# Interface edits in an antibody Fv against a Spirulina subsalsa glutaredoxin family protein

The target is a glutaredoxin family protein from Spirulina subsalsa.

Target sequence (residues cited without a prefix): MKLIFYHKPGCHLCETLAEKLAQLPNLSLELEMRDITTRADWFAAYEYEIPVIAQIVEGEEVVLPRLSPRLPIQQIERMLKKTLRM

Starting Fv (heavy chain H:, light chain L:, each numbered sequentially): VH: QVQLVQSGAEVKKPGSSVKVSCKASGGSFSTHPISWVRQAPGQGLEWMGGILALFDKINYAQKFQGRVTITADESTSTAYMELSSLRSEDTAVYYCARDDHDQRIRGFAVWGKGTTVTVSS VL: QSVLTQPPSVSAAPGQKVTISCSGSSSNIGKGRVSWYQQLPGTAPKLLIYDDDLRPSGIPDRFSGSKSGTSATLGITGLQTGDEADYYCGTFYKPLVGTDVFGGGTKLTVL

Predicted structure:
Amino acid sequence: MKLIFYHKPGCHLCETLAEKLAQLPNLSLELEMRDITTRADWFAAYEYEIPVIAQIVEGEEVVLPRLSPRLPIQQIERMLKKTLRM
Amino acid sequence: QVQLVQSGAEVKKPGSSVKVSCKASGGSFSTHPISWVRQAPGQGLEWMGGILALFDKINYAQKFQGRVTITADESTSTAYMELSSLRSEDTAVYYCARDDHDQRIRGFAVWGKGTTVTVSS
Amino acid sequence: QSVLTQPPSVSAAPGQKVTISCSGSSSNIGKGRVSWYQQLPGTAPKLLIYDDDLRPSGIPDRFSGSKSGTSATLGITGLQTGDEADYYCGTFYKPLVGTDVFGGGTKLTVL
């Protein structure tokens, strides 16, 4: 399952969430990392929102509901299974 | 903690220009917009414009379009506001301010101490 | 045209509660995020409230914010003489837009 992950260097919340996503027991995720400081449109969209996760659904980028990096891994996985389009 | 350190007071004649500096220290510069806000004596706050140095994006309030020039020097972490064709109504304290998007603060979290500009003949 | 309207002054006794209103429109408060600033005499403004009702670190919980439709309110409880200041509302919803609208300010007197 491929997801887009918007972040920037030095974002501790981004690092924590990416680590937890890599440890999901029942979902295999591939993260396309997007550094918002490299693109003005990404920065304008997400500078207050990172970390942000999106999925390509029928050719369109769909931003997922916010996942708190503080949540336990099991709760993050449950929330992802609810929202992902497989 | 980021601090914004502004240049000193200025006394100017009508028709001249003034250039105020705002140096960021103790934090990031280019990834946070620097805004300029003025306050005439006994009056309220008035946003003049701002700059995001990372992408060289600049916006001006319509009232000041054509008279204000906002620039940034990333090598010195300093923003500048230049106001031309000064009038007595431009007598004010000029502040620089920024947000803190790293803490998700959507508001002017950090302010300079202000620079007093007096326009008199 | 976006205009934020605040009462020019309010007053209350020490220990009491005061509210300061900020009236706007759908083009500013209705779509933006409201912030509140305290300005003590001779000093720069200080952020009290952002995102309508959140406090930055170091702001006591006797300061509160709320928004309903096109209006916002700053509440201050347990008034102290040190709260005597000017209070400004503003809108903030994009990095470079900043607040192109500040309210005219409200002078709080603690009697």

All structures and effects on binding are computational predictions rather than measurements.

## Candidate 1

Benchmarked against the starting design, the initial reference, the H:L54V, H:F55V and H:D99I variant ranks far lower for predicted binding. In the reference's CDR-H2, H:L54 rests against T37 and F43, and H:F55 against R39, A40 and F43. In CDR-H3, H:D99 hydrogen-bonds to Y48. Valines may be too short to preserve the packing, but the variant cannot be placed reliably and no edit is isolated.

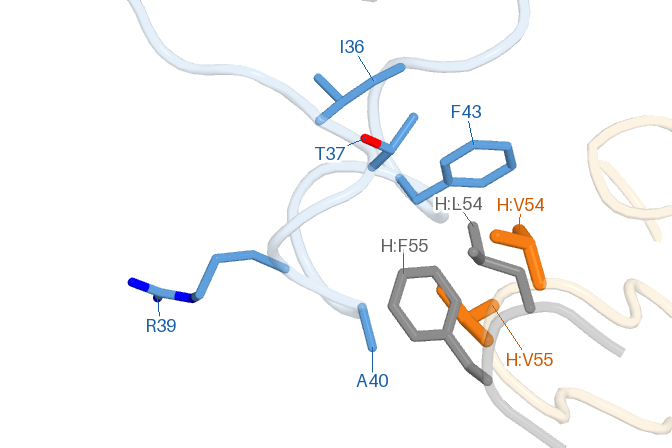
H:F55V and H:L54V near T37, R39, A40 and F43, with old side chains gray, new ones orange and target residues blue. The close-ups each come from a single predicted structure, whose polar contacts are dashed; the text goes by what most predictions agree on, which may be fewer bonds.

## Candidate 2

Applied alone, H:L54Y is predicted to be strongly detrimental to binding. The leucine meets the helical residues T37 and F43, whereas the tyrosine variant has no dependable binding geometry. A larger, more rigid side chain probably fits poorly here.

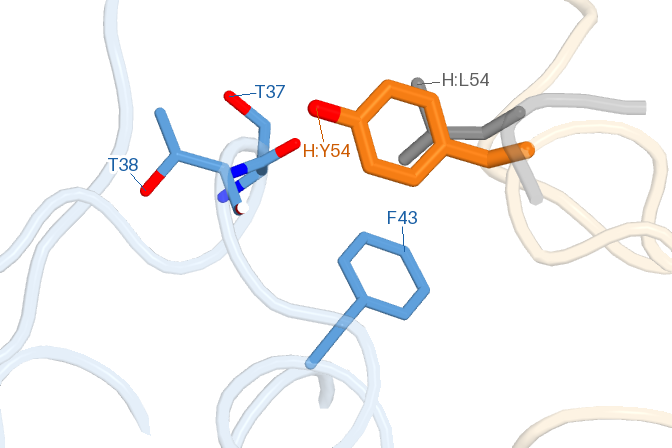
H:L54Y beside T37, T38 and F43, overlaid on the reference pose.

## Candidate 3

For H:F55V, H:I105M and L:P95I, the computed consequence for complex formation is a large loss. In the reference, H:I105 only grazes Y48, while L:P95 in CDR-L3 lies against it. Losing the broadly engaged H:F55 ring is a plausible cause, although the new contacts are uncertain and the other edits may contribute.

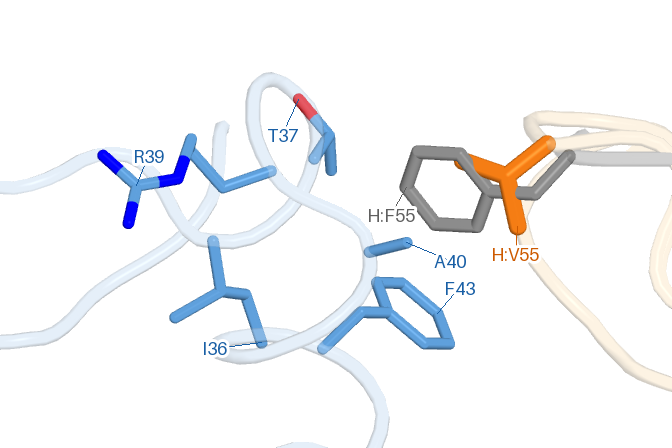
H:F55V near R39, A40 and F43.

## Candidate 4

Against the reference, the H:T31I, H:R104G and L:F92V variant ranks much lower for predicted binding. H:T31 and L:F92 originally just brush F43 and Y48, respectively, whereas H:R104 hydrogen-bonds to the loop backbone at Y48, E49 and I50. Glycine cannot replace those side-chain bonds, which may help explain why no credible complex emerges.

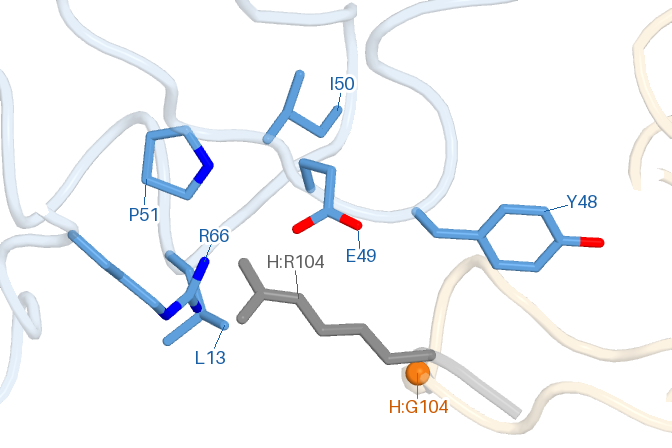
H:R104G near Y48, E49, I50 and R66, overlaid on the reference pose.

## Candidate 5

In this binder, H:D99Y is predicted to be detrimental to binding. The aspartate contacts and hydrogen-bonds to Y48 but sits near the similarly charged E47. Tyrosine removes that charge while adding considerable bulk. Crowding is possible, but the variant's placement is too uncertain to confirm it.

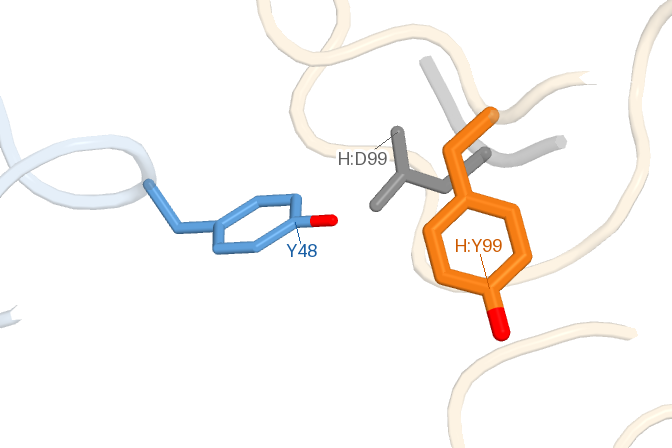
H:D99Y beside Y48.

## Candidate 6

For H:D99G, the expected consequence for complex formation is a gain. Glycine keeps only slight contact with Y48, giving up the aspartate's hydrogen bond, and H:R104 loses its bond to the Y48 backbone. Relieving repulsion from E47 without adding bulk apparently outweighs both losses, a reading that also fits the tyrosine result. This candidate becomes the reference.

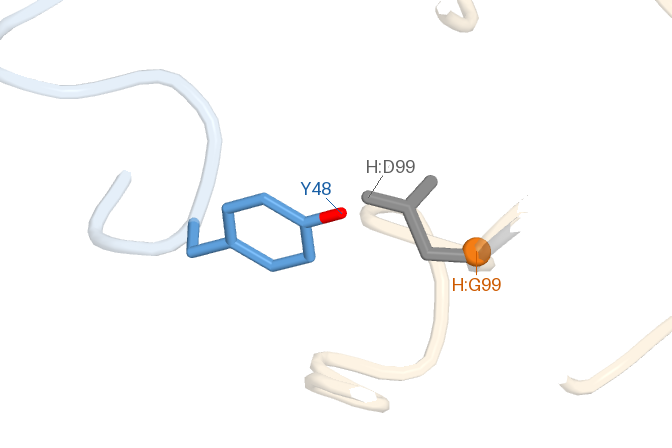
H:D99G beside Y48.

## Candidate 7

Benchmarked against the new reference, the H:D102N, H:R104L and H:I105F variant ranks far lower for predicted binding. These CDR-H3 edits remove the charge that pairs H:D102 with K8, remove the arginine bonded to the I50 backbone, and enlarge a marginal neighbor of Y48. The polar losses are likely costs, but no trustworthy pose is available.

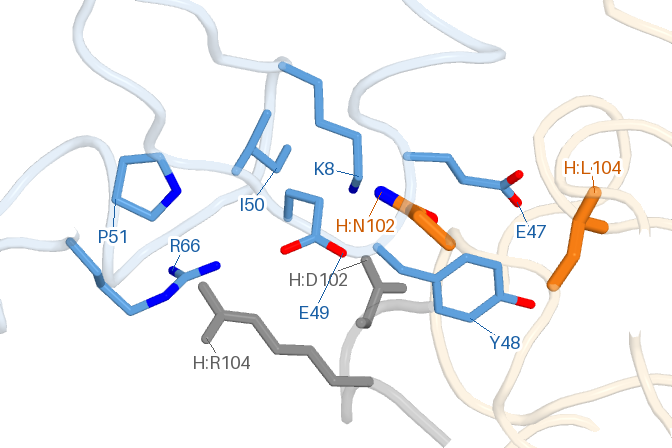
H:R104L and H:D102N near K8, Y48 and I50, overlaid on the reference pose.

## Candidate 8

Applied together, H:L54T, H:F55Y and L:F92Y are predicted to be highly detrimental to binding. In the reference, the two heavy-chain residues cover the patch around T37 and F43, and L:F92 leans on Y48. Each edit introduces a hydroxyl, which can be costly to bury without a partner. That explanation is tentative because the variant's orientation is unresolved.

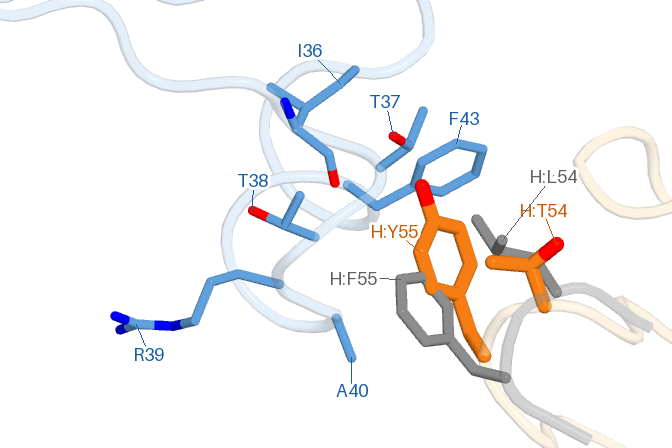
H:F55Y and H:L54T near T37, A40 and F43, overlaid on the reference pose.

## Candidate 9

For H:P33A, H:H101P and L:G98P, the modelled consequence for complex formation is a large gain. H:P101 retains the histidine's packing against E47 and Y48 but drops its K8 and F43 contacts and its hydrogen bond to E47. H:A33 loses a faint E47 contact, and L:P98, like the glycine before it, makes no lasting contact.

Elsewhere, H:R104 and L:K94 now pack against Y48, and L:L96 against A40. Changing where the prolines sit may reshape or stiffen the loops favorably, though no single edit can be credited. All three join the reference.

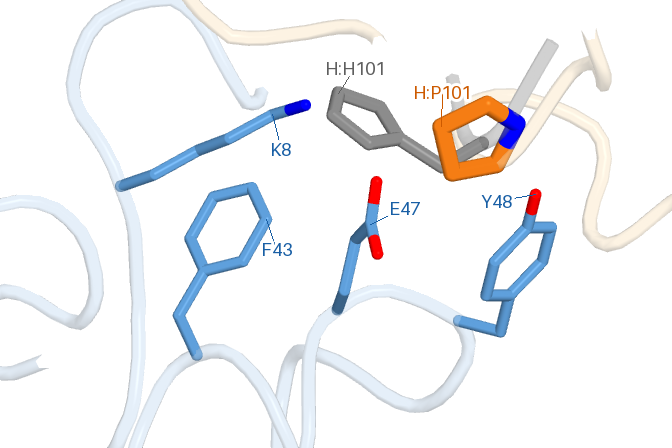
H:H101P among K8, F43, E47 and Y48.

## Candidate 10

Compared with this reference, the H:P101L, H:I105Y and L:L96D variant ranks far lower for predicted binding. The heavy-chain replacements keep their predecessors' contacts, but the packing of L:L96 against A40, F43 and A44 gives way to glancing contacts with A40, A44 and E47. Aspartate probably suits this nonpolar patch beside a glutamate poorly. H:T31 gains packing against F43, while H:R104 loses its E49 backbone bond and L:K94 its Y48 packing.

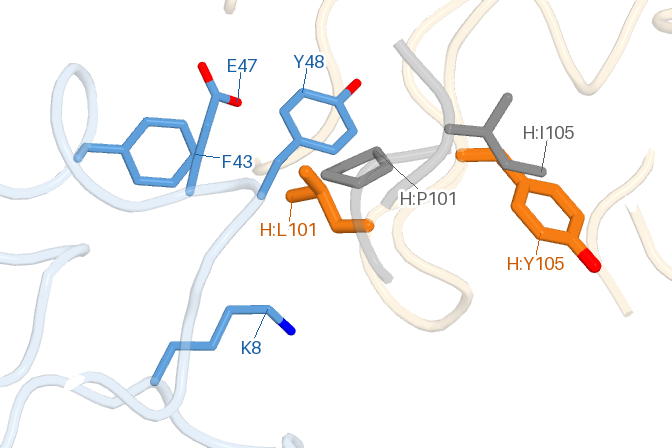
H:P101L and H:I105Y near E47 and Y48.

## Candidate 11

On its own, H:F55W is predicted to be detrimental to binding. Both rings contact T37, R39, A40 and F43, so the contacts do not explain the decline. Phenylalanine may simply match the surface better.

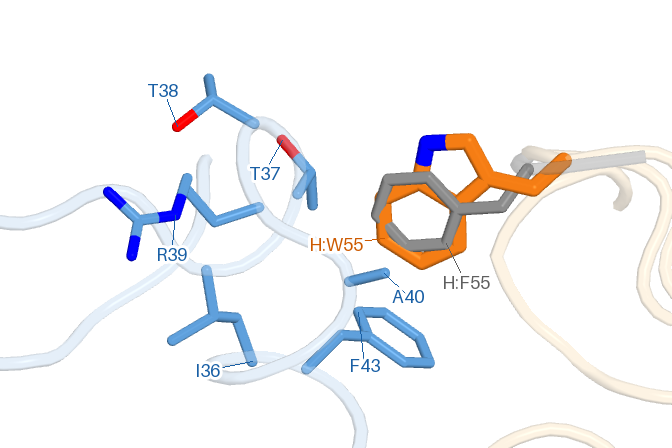
H:F55W beside T37, R39, A40 and F43.

## Candidate 12

For H:D100A, H:R104V and L:L96F, the computed effect on complex formation is a large loss. H:V104 still meets Y48 but lacks the arginine's bonds to the E49 and I50 backbone. H:A100 loses a light Y48 contact, while L:F96 keeps the leucine's partners. The H:D102 salt bridge to K8 and the H:P101 packing also disappear, suggesting a wider disturbance of CDR-H3.

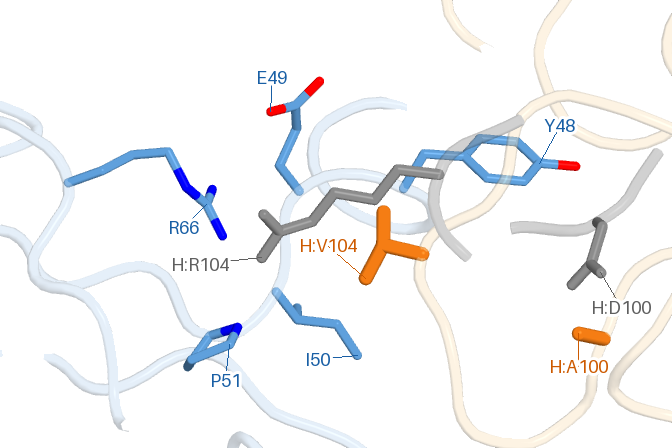
H:R104V and H:D100A near Y48, E49 and I50.

## Candidate 13

Benchmarked against the reference, the H:R104G variant ranks lower for predicted binding. Glycine only skims Y48, forfeiting the E49 and I50 backbone bonds and the packing against Y48 and R66. L:P95 replaces L:K94 against Y48, and L:L96 loses its packing with A40 and F43. This isolated edit suggests that the arginine's interactions outweigh any repulsion from R66.

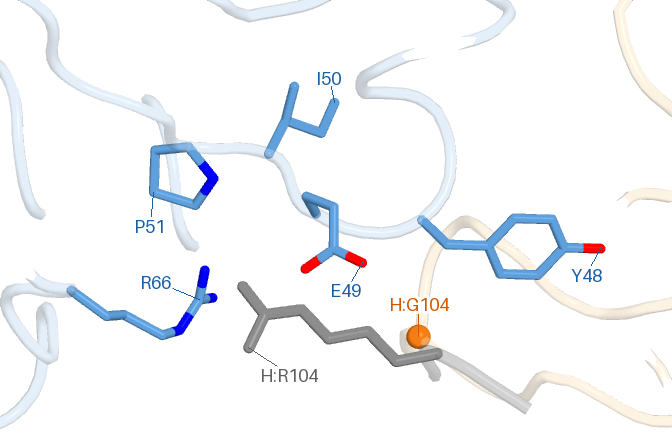
H:R104G near Y48, E49, I50 and R66.

## Candidate 14

In combination, H:F55E, H:G99L and H:R104W are predicted to be severely detrimental to binding. They put a charge at an aromatic packing site, restore bulk beside Y48 and remove the backbone-binding guanidinium group. Any of these could be responsible, and the variant has no reliable pose to distinguish them.

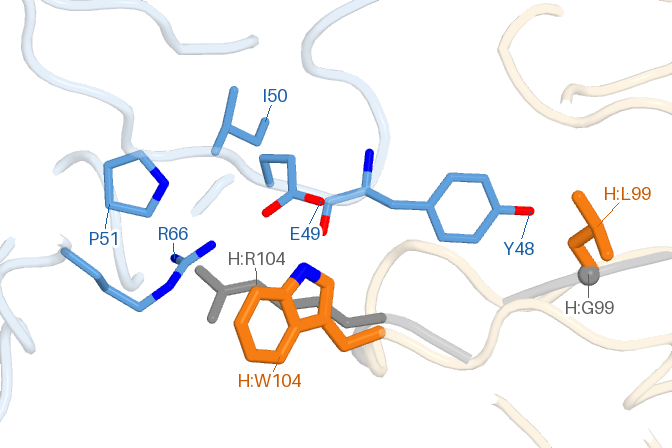
H:R104W and H:G99L near Y48, E49 and I50, overlaid on the reference pose.

## Candidate 15

For H:T31D, L:P95G and L:T99I, the predicted consequence for complex formation is a gain. Where threonine only brushes T37, F43 and E47, H:D31 in CDR-H1 forms a salt bridge with K8 and packs against F43. L:G95 picks up a faint E47 contact, and light-chain position 99 remains without a steady partner. H:F55 extends to T38, while L:F92 loses its Y48 packing. The new charge pair is a plausible contributor, though it is not tested alone. All three edits enter the reference.

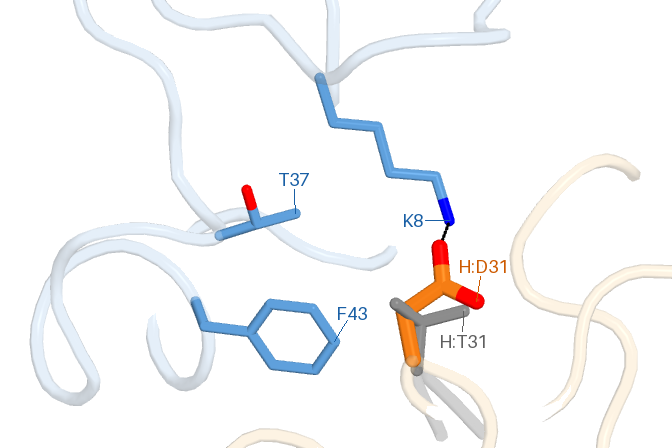
H:T31D near K8, T37 and F43.

## Candidate 16

Against the updated reference, the H:L52I, H:F55K and H:R104I variant ranks far lower for predicted binding. Isoleucine changes the shape that position 52 presents to F43, lysine puts a positive charge where the H:F55 ring meets R39, and H:I104 cannot reproduce the arginine's hydrogen bonds. All are possible costs, but the new interface cannot be modelled with confidence.

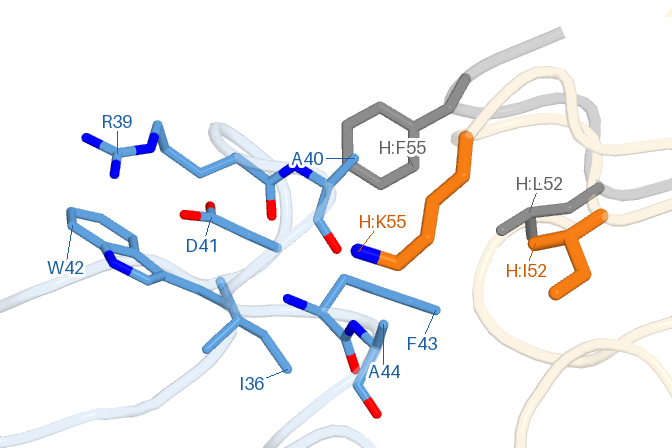
H:F55K and H:L52I near R39, A40 and F43, overlaid on the reference pose.

## Candidate 17

Applied to this binder, H:L54V, H:P101R and H:D102V are predicted to be strongly detrimental to binding. They shorten the side chain facing T37 and F43, replace the proline against E47 and Y48, and remove a salt-bridge partner of K8. Packing, loop shape and charge pairing may all suffer, although the variant's position is uncertain.

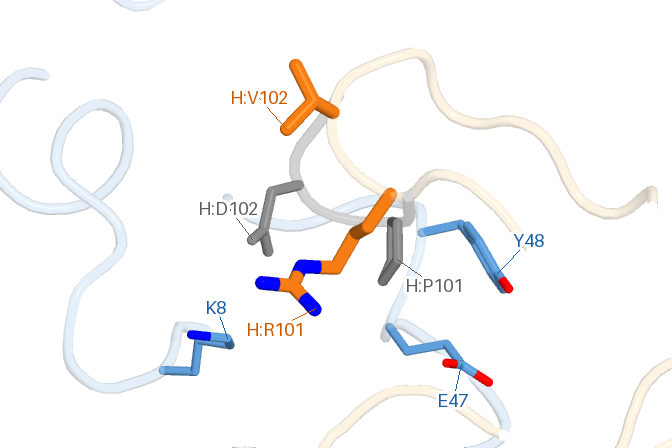
H:P101R and H:D102V near K8, E47 and Y48.

## The best design and what the predictions favor

Candidate 15 is the best design, carrying H:T31D, H:P33A, H:D99G, H:H101P, L:P95G, L:G98P and L:T99I. Its predicted binding ranks far above that of the starting design, and its interface is modelled with moderate confidence.

Final Fv: VH: QVQLVQSGAEVKKPGSSVKVSCKASGGSFSDHAISWVRQAPGQGLEWMGGILALFDKINYAQKFQGRVTITADESTSTAYMELSSLRSEDTAVYYCARGDPDQRIRGFAVWGKGTTVTVSS VL: QSVLTQPPSVSAAPGQKVTISCSGSSSNIGKGRVSWYQQLPGTAPKLLIYDDDLRPSGIPDRFSGSKSGTSATLGITGLQTGDEADYYCGTFYKGLVPIDVFGGGTKLTVL

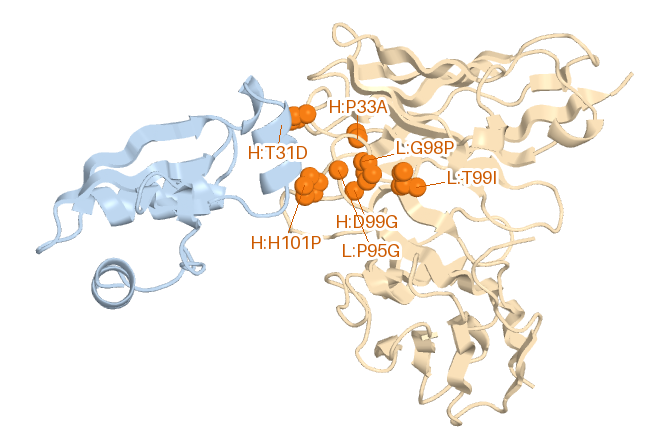
The final complex, with the target pale blue, the binder pale orange and side chains that differ from the start as orange spheres.

On the helical patch around F43, the predictions favor well-fitted nonpolar side chains: H:L52, H:L54, H:F55 and L:L96. Along the E47 to I50 loop, they favor H:R104 as a hydrogen-bond donor to the backbone and a minimal, uncharged residue at H:G99. The best model also surrounds Y48 with H:P101, H:R106 and L:K94, with H:R106 pairing with E49 and L:K94 bonding to the A44 backbone. The acidic H:D31 and H:D102 both engage K8.

Single edits argue against larger aromatics at heavy-chain positions 54, 55 and 99, and against removing the H:R104 side chain. Combined edits suggest, less directly, avoiding shortened, polar or charged replacements for the nonpolar residues on the F43 patch, and keeping H:P101 and the acidic partners of K8.